# Designing a nanobody against TsaE

The target is the tRNA threonylcarbamoyladenosine biosynthesis protein TsaE from Phycisphaerae.

Target sequence: MTLQIISQSLAETLSLGRRIGELARPGQVMALNGPLGAGKTQLVRGIAAGAGVADVSLVSSPTYVLLNIYEKSQHIAAAKTVYHLDAYRIASADQFAAAGFEELIEQDGLVVLEWAARVPELLPADVLTITGEVTGPQSRDWLLTAQGEHSQQLLMQLMSA

Starting nanobody, numbered sequentially along the chain: QVQLVESGGGLVQAGGSLRLSCAASGYTASIRFMGWFRQAPGKEREGVAAMNSGGNMFLYADSVKGRFTISRDKGKNTVYLQMDSLKPEDTATYYCAADGDGLGLSPLSHWGQGTQVTVSS

The predicted pose of the binder on its target:
């Protein structure tokens, strides 16, 4: 099942991200695909805001550092830490494991993996896959597919909201 | 009370196209999404496509993705299902459905009467 969401602006992309972050359960894994300039980092900024991250101004592309950690607010009871990874520079799943990122990621956080198509073997069975497509200067199509019970529920909750 | 009326079904050869229409009337302000389901003889009813009332969210079954397109008229509560590259396996009764109660207690509380689509090989 594929959910297509049309965004006509940066503000709409941020709003979509916020809804995803609000609805995602602790431990949700999201694969984020699409070309450079599709707005993936902006969507992550929205997700961080919806998750209750303390300082969303820190959201940036992790291409050089491979993992950014956006800490949850201590003042929001349902807040979730966001782990933002970029597989663009990762040659294999073995290289990812050797870097030790799995030891840094708490199981109750949200995981967003950019360029996940490069390392599909790193994805769990329950995953929300989000693919961005550029359709105009300010417009994007976001294509969401879900595998597993929790990701499927999240996808349906987005349609109902 | 929401009433849903389908039209546009028929017989078509494989590879052909049809366009289904579903008009909603009555108390439509509470509809958050409308969609299409289908049922072949001896099979369970399955979801085909849906869209939200805002017109920016679209859901497709994997079996029809890229071949079917759901759309709506602006300012009207009419949704369309454009069905291209039809296959014999698409043969079914197609039902329009909506979540029209606004309370979120039932995901689909309103159903049309159905329209038959038959795809010959």
């Amino acid at each position: 099942m594929t959910l297509q969401i049309i965004s006509q602006s940066l503000a709409e992309t941020l709003s979509l991200g916020r809804r995803i972050g609000e609805l995602a359960r602790p431990g949700q894994v999201m694969a984020l695909n699409g070309p450079l300039g599709a707005g993936k980092t902006q969507l992550v900024r929205g997700i961080a805001a919806g998750a209750g991250v303390a300082d969303v101004s820190l959201v940036s592309s992790p291409t050089y550092v491979l993992l950014n950690i956006y800490e949850k607010s201590q003042h929001i009871a349902a807040a979730k830490t966001v782990y933002h990874l970029d597989a663009y520079r990762i040659a294999s799943a073995d290289q990812f494991a050797a870097a030790g990122f799995e030891e840094l990621i708490e199981q109750d956080g949200l995981v967003v993996l950019e360029w996940a198509a490069r390392v599909p073997e790193l994805l769990p069975a329950d995953v929300l896959t989000i693919t961005g497509e550029v359709t105009g200067p300010q417009s994007r199509d976001w294509l969401l597919t879900a595998q597993g019970e929790h990701s499927q529920q999240l996808l349906m909750q987005l349609m109902s909201a | 009370q929401v009433q849903l009326v389908e039209s546009g079904g028929g017989l078509v050869q494989a590879g052909g196209s049809l366009r289904l229409s579903c008009a909603a009337s009555g108390y439509t302000a509470s509809i958050r999404f409308m969609g299409w389901f289908r049922q072949a003889p001896g099979k369970e009813r399955e979801g085909v496509a849906a869209m939200n009332s805002g017109g920016n969210m679209f859901l497709y079954a994997d079996s029809v993705k890229g071949r079917f397109t759901i759309s709506r008229d602006k300012g009207k509560n009419t949704v369309y299902l454009q069905m291209d590259s039809l296959k014999p396996e698409d043969t079914a009764t197609y039902y329009c459905a909506a979540d029209g109660d606004g309370l979120g207690l039932s995901p689909l509380s309103h159903w049309g009467q159905g329209t038959q689509v038959t795809v010959s090989s």

All structures and binding effects described here are computed estimates, and only experiments could confirm them.

Trial 1. The edit Met57Leu, in the binder's CDR2, was predicted to weaken binding greatly. Met57 had packed against Ile5 on a target strand and Met159 on a target helix, whereas leucine kept only the contact with Ile5. Both side chains are hydrophobic, but leucine is branched and has a shorter reach, so it probably could not span the two elements. The starting sequence remained the working design.

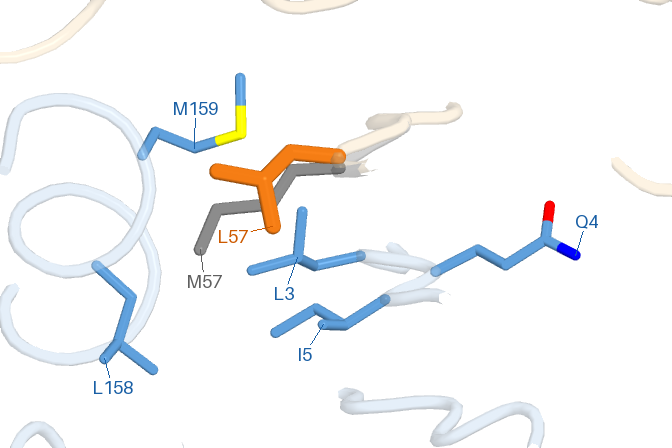
The Met57Leu edit near target Leu3, Ile5 and Met159, with the old side chain in gray, the new one in orange and target residues in blue. Throughout, dashed lines are the polar contacts of just the one model drawn; the discussion ignores those that don't recur across predictions.

Trial 2. A large predicted loss of binding followed Leu59Tyr, also in CDR2. Leu59 had rested against the target's Met1 and Leu3, but with tyrosine the complex could not be modelled reliably, leaving no new contacts to inspect. A rigid ring with a polar tip may be a poor match for this nonpolar spot. Leucine was retained.

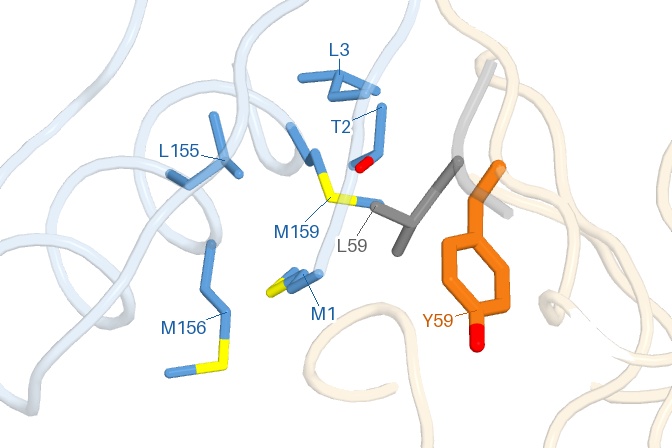
The Leu59Tyr edit beside target Met1, Leu3, Met156 and Met159.

Trial 3. Asp99Leu, in CDR3, was predicted to strengthen binding. Neither the aspartate nor the leucine made a lasting contact with the target, but new contacts appeared elsewhere. Binder Arg32 formed a hydrogen bond to the backbone of target Ser160, and binder Leu103 packed against target Met156. Replacing a charged side chain with a hydrophobic one may have shifted the loops toward the end of the target's last helix, an indirect effect. The edit entered the working design.

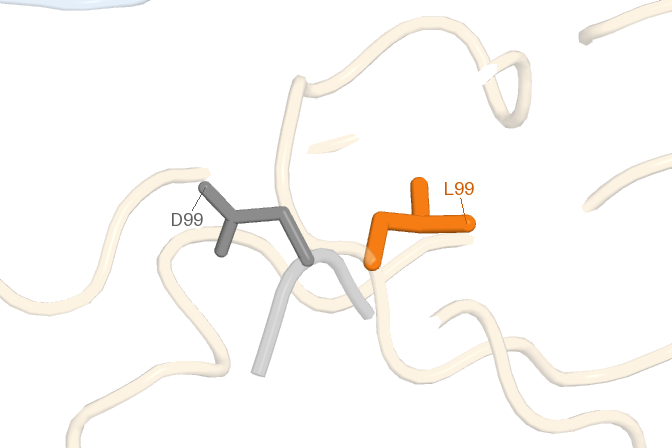
The Asp99Leu edit, with no target residue near enough to be drawn.

Trial 4. Changing CDR2 by Asn56Thr weakened predicted binding. Asparagine and threonine made the same backbone-to-backbone hydrogen bond with target Ile6, so the contacts did not explain the loss. One possibility is that threonine, which branches close to the backbone, was less suited to the local shape of the loop. Asn56 stayed.

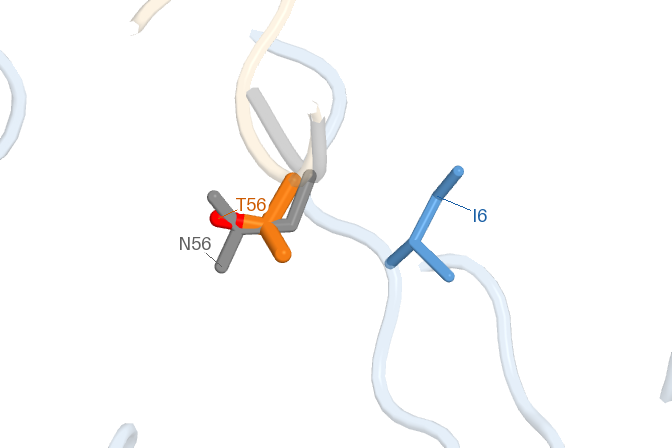
The Asn56Thr edit next to target Ile6.

Trial 5. With Gly102Pro in CDR3, binding was predicted to strengthen. The glycine had no persistent contact with the target, while the proline ring packed against Met156 and Met159 on the target helix. In addition, binder Leu59 gained a contact with Met156, and binder Met57 packed against Met159, as it had in the starting design. Proline offers a compact nonpolar surface and restricts the backbone, so it may have both covered the methionines and steadied the loop. Pro102 joined Leu99 in the working design.

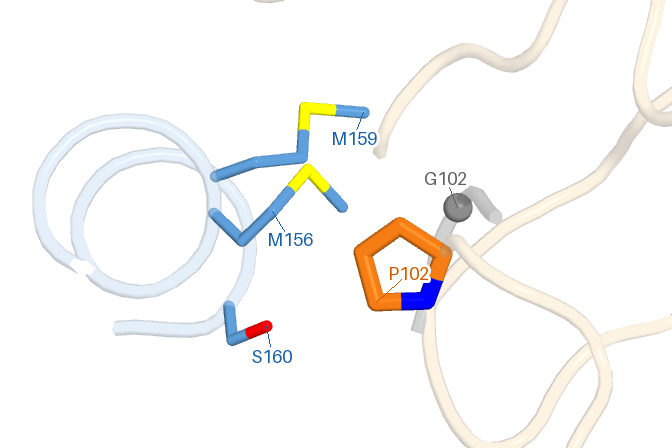
The Gly102Pro edit facing target Met156, Met159 and Ser160.

Trial 6. The neighboring CDR3 edit, Leu103Gly, left predicted binding about the same. Leu103 had packed against target Met156, which glycine only grazed. In this particular design the remaining contacts apparently sufficed, perhaps because binder Pro102 and Leu59 also covered that methionine. The edit offered no advantage and was not adopted.

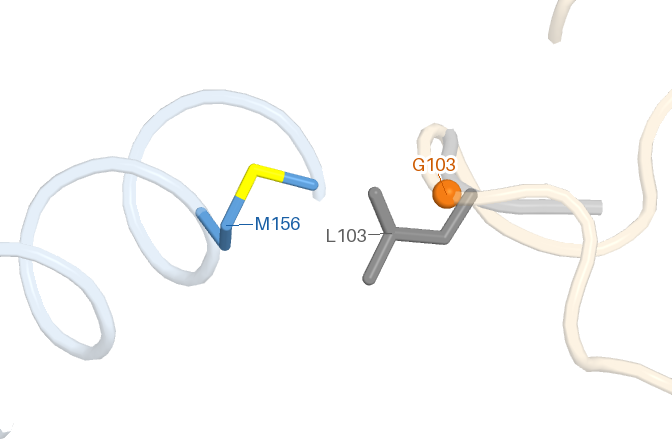
The Leu103Gly edit near target Met156.

Trial 7. Phe33Trp, in CDR1, made no appreciable difference to predicted binding. Like phenylalanine, tryptophan packed against target Met159, and it added a hydrogen bond to that residue's backbone, which its ring NH makes possible. Meanwhile, binder Met57 lost its contact with Met159, and binder Leu59 lost its contact with Met156. The new bond may have been offset by poorer packing among the neighbors. The working design kept Phe33.

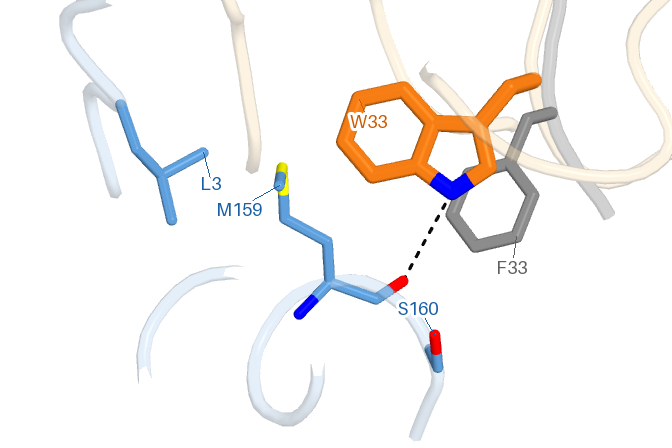
The Phe33Trp edit beside target Leu3, Met159 and Ser160.

Trial 8. Leu59Ile was predicted to weaken binding. In the working design, Leu59 now touched target Met1, Leu3, Met156 and Met159, linking the start of the chain to the last helix. Isoleucine held only Met1 and Met159. Nearby, binder Met57 gained Leu3 but lost Ile5, and binder Phe33 lost Met159. Since leucine and isoleucine are isomers of similar hydrophobicity, the likely cause was shape, with the altered branch point disturbing the surrounding packing. The edit was discarded.

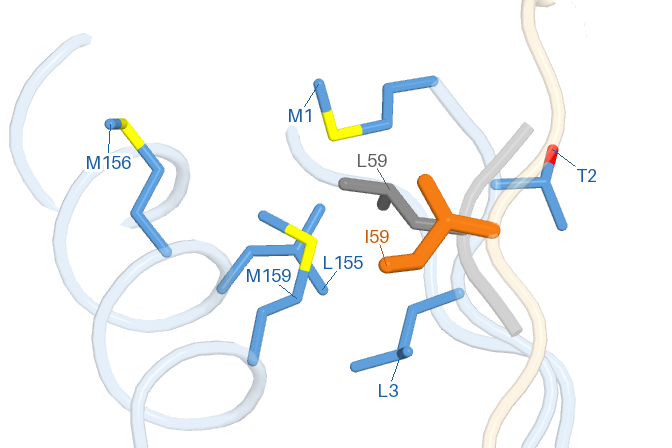
The Leu59Ile edit among target Met1, Leu3, Met156 and Met159.

Trial 9. Predicted binding fell sharply with Leu59Asn. Leucine's packing against the target's Leu3 and the surrounding methionines gave way to a model with no dependable binding arrangement. Asparagine is close to leucine in size, but its amide needs hydrogen-bonding partners that these nonpolar side chains would hardly supply. That mismatch plausibly accounted for the loss, and Leu59 remained.

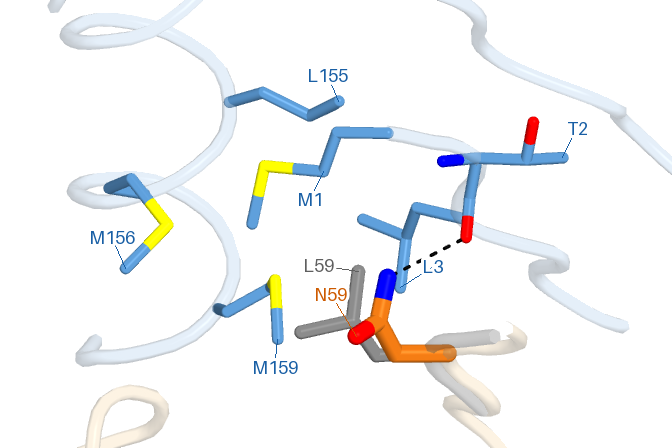
The Leu59Asn edit with target Met1, Leu3, Met156 and Met159.

Trial 10. Gly55Phe, in CDR2, had essentially no effect on predicted binding. Glycine had made only glancing contact with target Ile6, and phenylalanine did no more. The position seemed to lie at the rim of the interface, where a large ring could be accommodated but found little to pack against. The working design was unchanged.

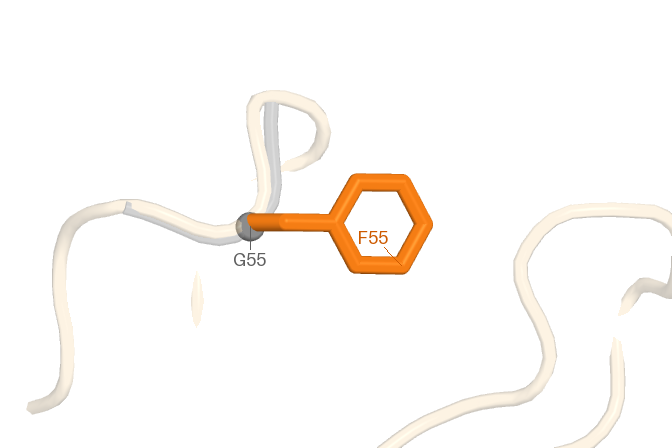
The Gly55Phe edit, with no target residue within drawing range.

Trial 11. After Met57Tyr, predicted binding was about level with that of the working design. Tyrosine preserved methionine's contacts with target Ile5 and Met159, extended the packing to Leu3, Arg19 and Leu158, and formed a hydrogen bond to Arg19. Unlike leucine at this position, it bridged the strand and the helix, which supported the idea that reach mattered. Why the added contacts brought no gain was unclear, although the cost of removing water from polar groups can cancel the benefit of a hydrogen bond. Met57 was kept.

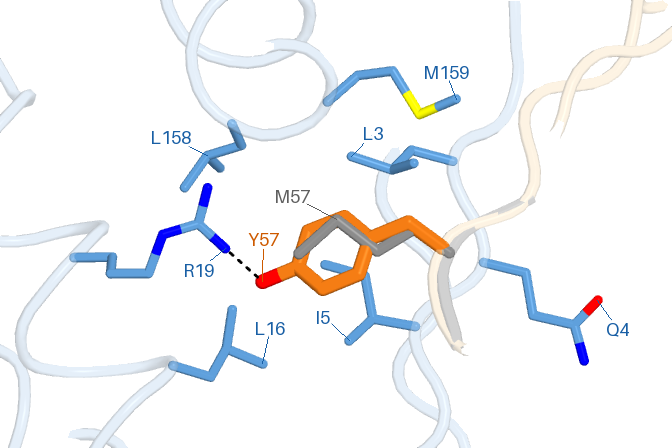
The Met57Tyr edit near target Leu3, Ile5, Arg19, Leu158 and Met159.

Trial 12. The CDR1 edit Arg32Tyr was expected to weaken binding. Arg32 had formed hydrogen bonds to the backbone of Ser160 and Ala161, at the target's C-terminus, whereas tyrosine made no sustained contact. The exposed carbonyl groups at the end of a helix suit a long, positively charged hydrogen-bond donor, and the stiffer, neutral tyrosine probably could not fill that role. Arginine stayed in the working design.

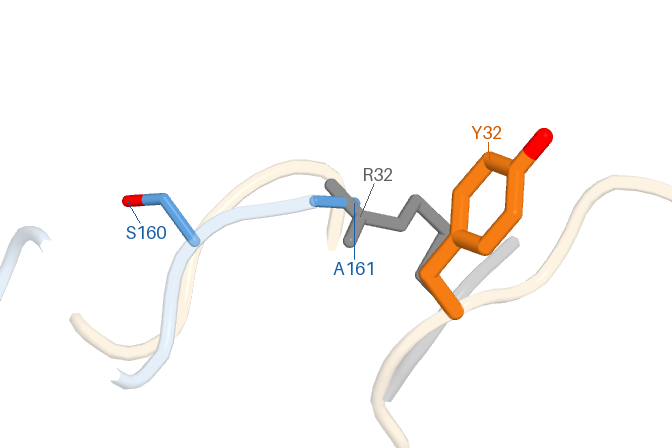
The Arg32Tyr edit by target Ser160 and Ala161.

Trial 13. Phe33Leu, in CDR1, was predicted to strengthen binding. Leucine packed against target Met159 just as phenylalanine had, and binder Arg32 lost its hydrogen bond to the backbone of Ser160, so the contacts alone did not explain the gain. The smaller, nonaromatic side chain may have fitted more comfortably against the methionine, although the neutral result with tryptophan showed that size was not the whole story. Leu33 was carried forward with Leu99 and Pro102.

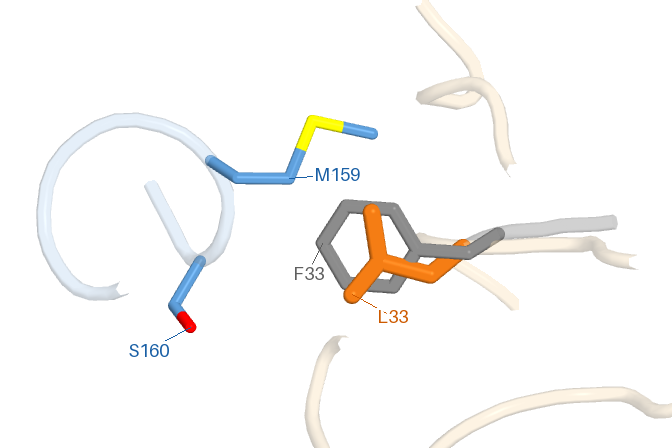
The Phe33Leu edit next to target Met159 and Ser160.

Trial 14. Leu103Gly, now applied to the design containing Leu33, was predicted to weaken binding greatly. The contact between position 103 and target Met156 disappeared, and binder Pro102 also lost its packing against Met156 and Met159. The same edit had been neutral in trial 6, and the two backgrounds differed only at position 33. With leucine there, CDR3 may have depended more on Leu103 to hold it against the helix. An edit tolerated in one design can thus be costly in a close relative. Leu103 was retained.

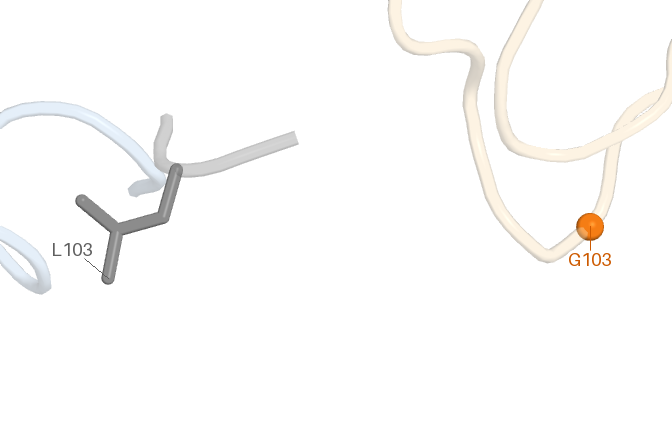
The Leu103Gly edit, with the old binder laid onto the new pose and no target residue close enough to be drawn.

Trial 15. Leu59Arg caused a steep drop in predicted binding. Where leucine had nestled among target Met1, Leu3, Met156 and Met159, arginine yielded no trustworthy model of the complex. Burying a charged group among nonpolar side chains is costly, and that was the probable difficulty here. The working design kept its leucine.

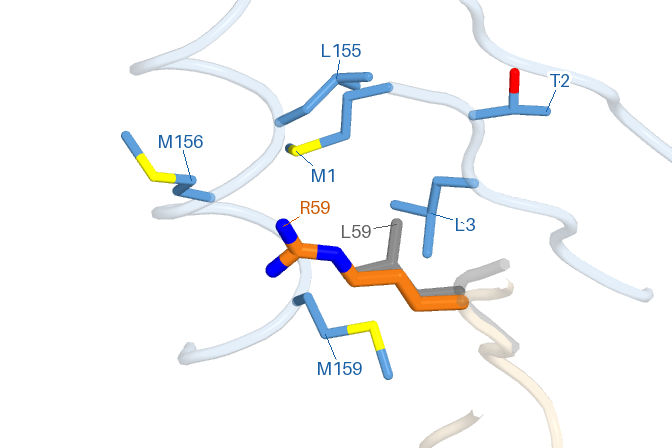
The Leu59Arg edit amid target Met1, Leu3, Met156 and Met159.

Trial 16. Binding was predicted to weaken substantially with Phe58Tyr, in CDR2. Phe58 had made a backbone-to-backbone hydrogen bond with target Gln4 and packed against Gln4 and Ile6. Tyrosine kept the hydrogen bond and the Ile6 contact but lost the packing on Gln4, while binder Asp62 gained a hydrogen bond to target Thr2. The added hydroxyl may have displaced the ring from its seat on the strand, though such modest contact changes did not fully explain so large a loss. Phe58 stayed.

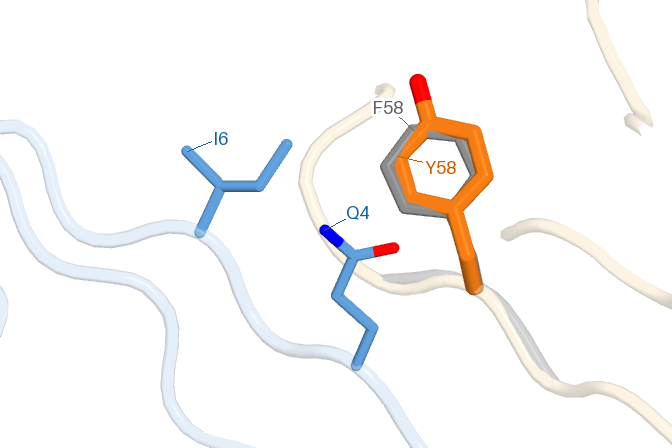
The Phe58Tyr edit against target Gln4 and Ile6.

Trial 17. Leu59Trp weakened predicted binding. Tryptophan kept leucine's contacts with target Met1, Leu3 and Met159 but lost Met156, and binder Met57 gained a contact with target Leu158. Along the strand, binder Phe58 stopped packing against Gln4, and the framework residues Tyr60 and Asp62 lost their hydrogen bonds to the backbone of target Thr2 and Met1, respectively. The bulky ring appeared to pry this edge of the interface apart. It nevertheless fared better than the smaller tyrosine had in an earlier design, suggesting that shape and polarity mattered as well as volume. The edit was rejected.

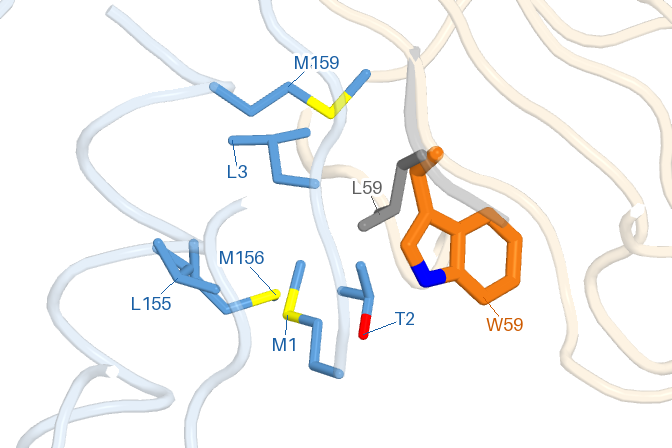
The Leu59Trp edit near target Met1, Thr2, Leu3, Met156 and Met159.

Trial 18. Leu105Val, in CDR3, left predicted binding essentially unchanged. Neither residue made regular contact with the target, and exchanging one hydrophobic side chain for a smaller one away from the interface apparently disturbed little. The working design retained Leu105.

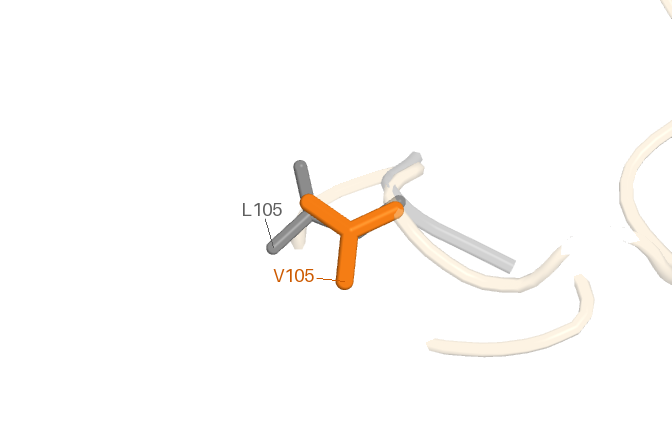
The Leu105Val edit, with no target residue lying close enough to be drawn.

The best design overall was the one reached in trial 13, carrying Phe33Leu, Asp99Leu and Gly102Pro. It was predicted to bind much more strongly than the starting nanobody, and its interface was modelled with confidence.

Final sequence: QVQLVESGGGLVQAGGSLRLSCAASGYTASIRLMGWFRQAPGKEREGVAAMNSGGNMFLYADSVKGRFTISRDKGKNTVYLQMDSLKPEDTATYYCAALGDPLGLSPLSHWGQGTQVTVSS

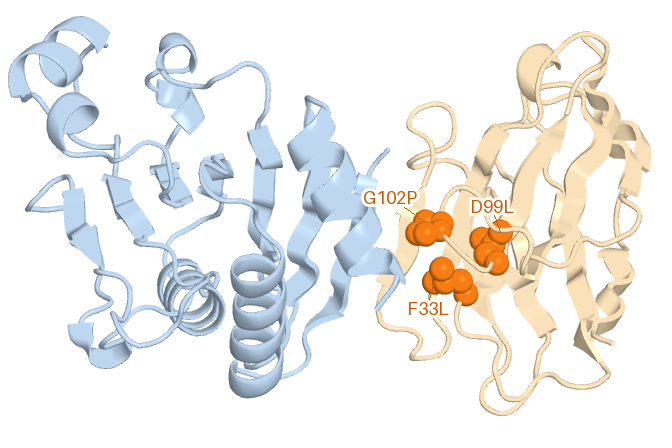
The whole final complex, with the target in pale blue, the binder in pale orange and the side chains that differ from the start as orange spheres.

For this target, the predictions favor a binder that pairs with the N-terminal strand while covering the adjacent hydrophobic face of the last helix. Binder Asn56, Phe58 and Tyr60 make backbone hydrogen bonds with target Ile6, Gln4 and Thr2, supported by binder Asp62 at Met1 and Lys65 at Thr2. Side chains still matter along this stretch, with asparagine preferred to threonine at 56 and phenylalanine strongly preferred to tyrosine at 58. Between strand and helix, binder position 59 favors leucine over every alternative tried, and position 57 favors a side chain long enough to reach both Ile5 and Met159, such as methionine or tyrosine.

On the helix, the predictions favor compact nonpolar residues around target Met156 and Met159, supplied by binder Leu33, Pro102 and Leu103. They also favor arginine over tyrosine at binder position 32, near the target's C-terminus, and leucine over aspartate at 99, which seems to act indirectly. The edits at 55 and 105 offered nothing. The changes to avoid are polar, charged, aromatic or differently branched residues at 59, a shorter reach at 57, an added hydroxyl at 58, and glycine at 103 once Leu33 is present.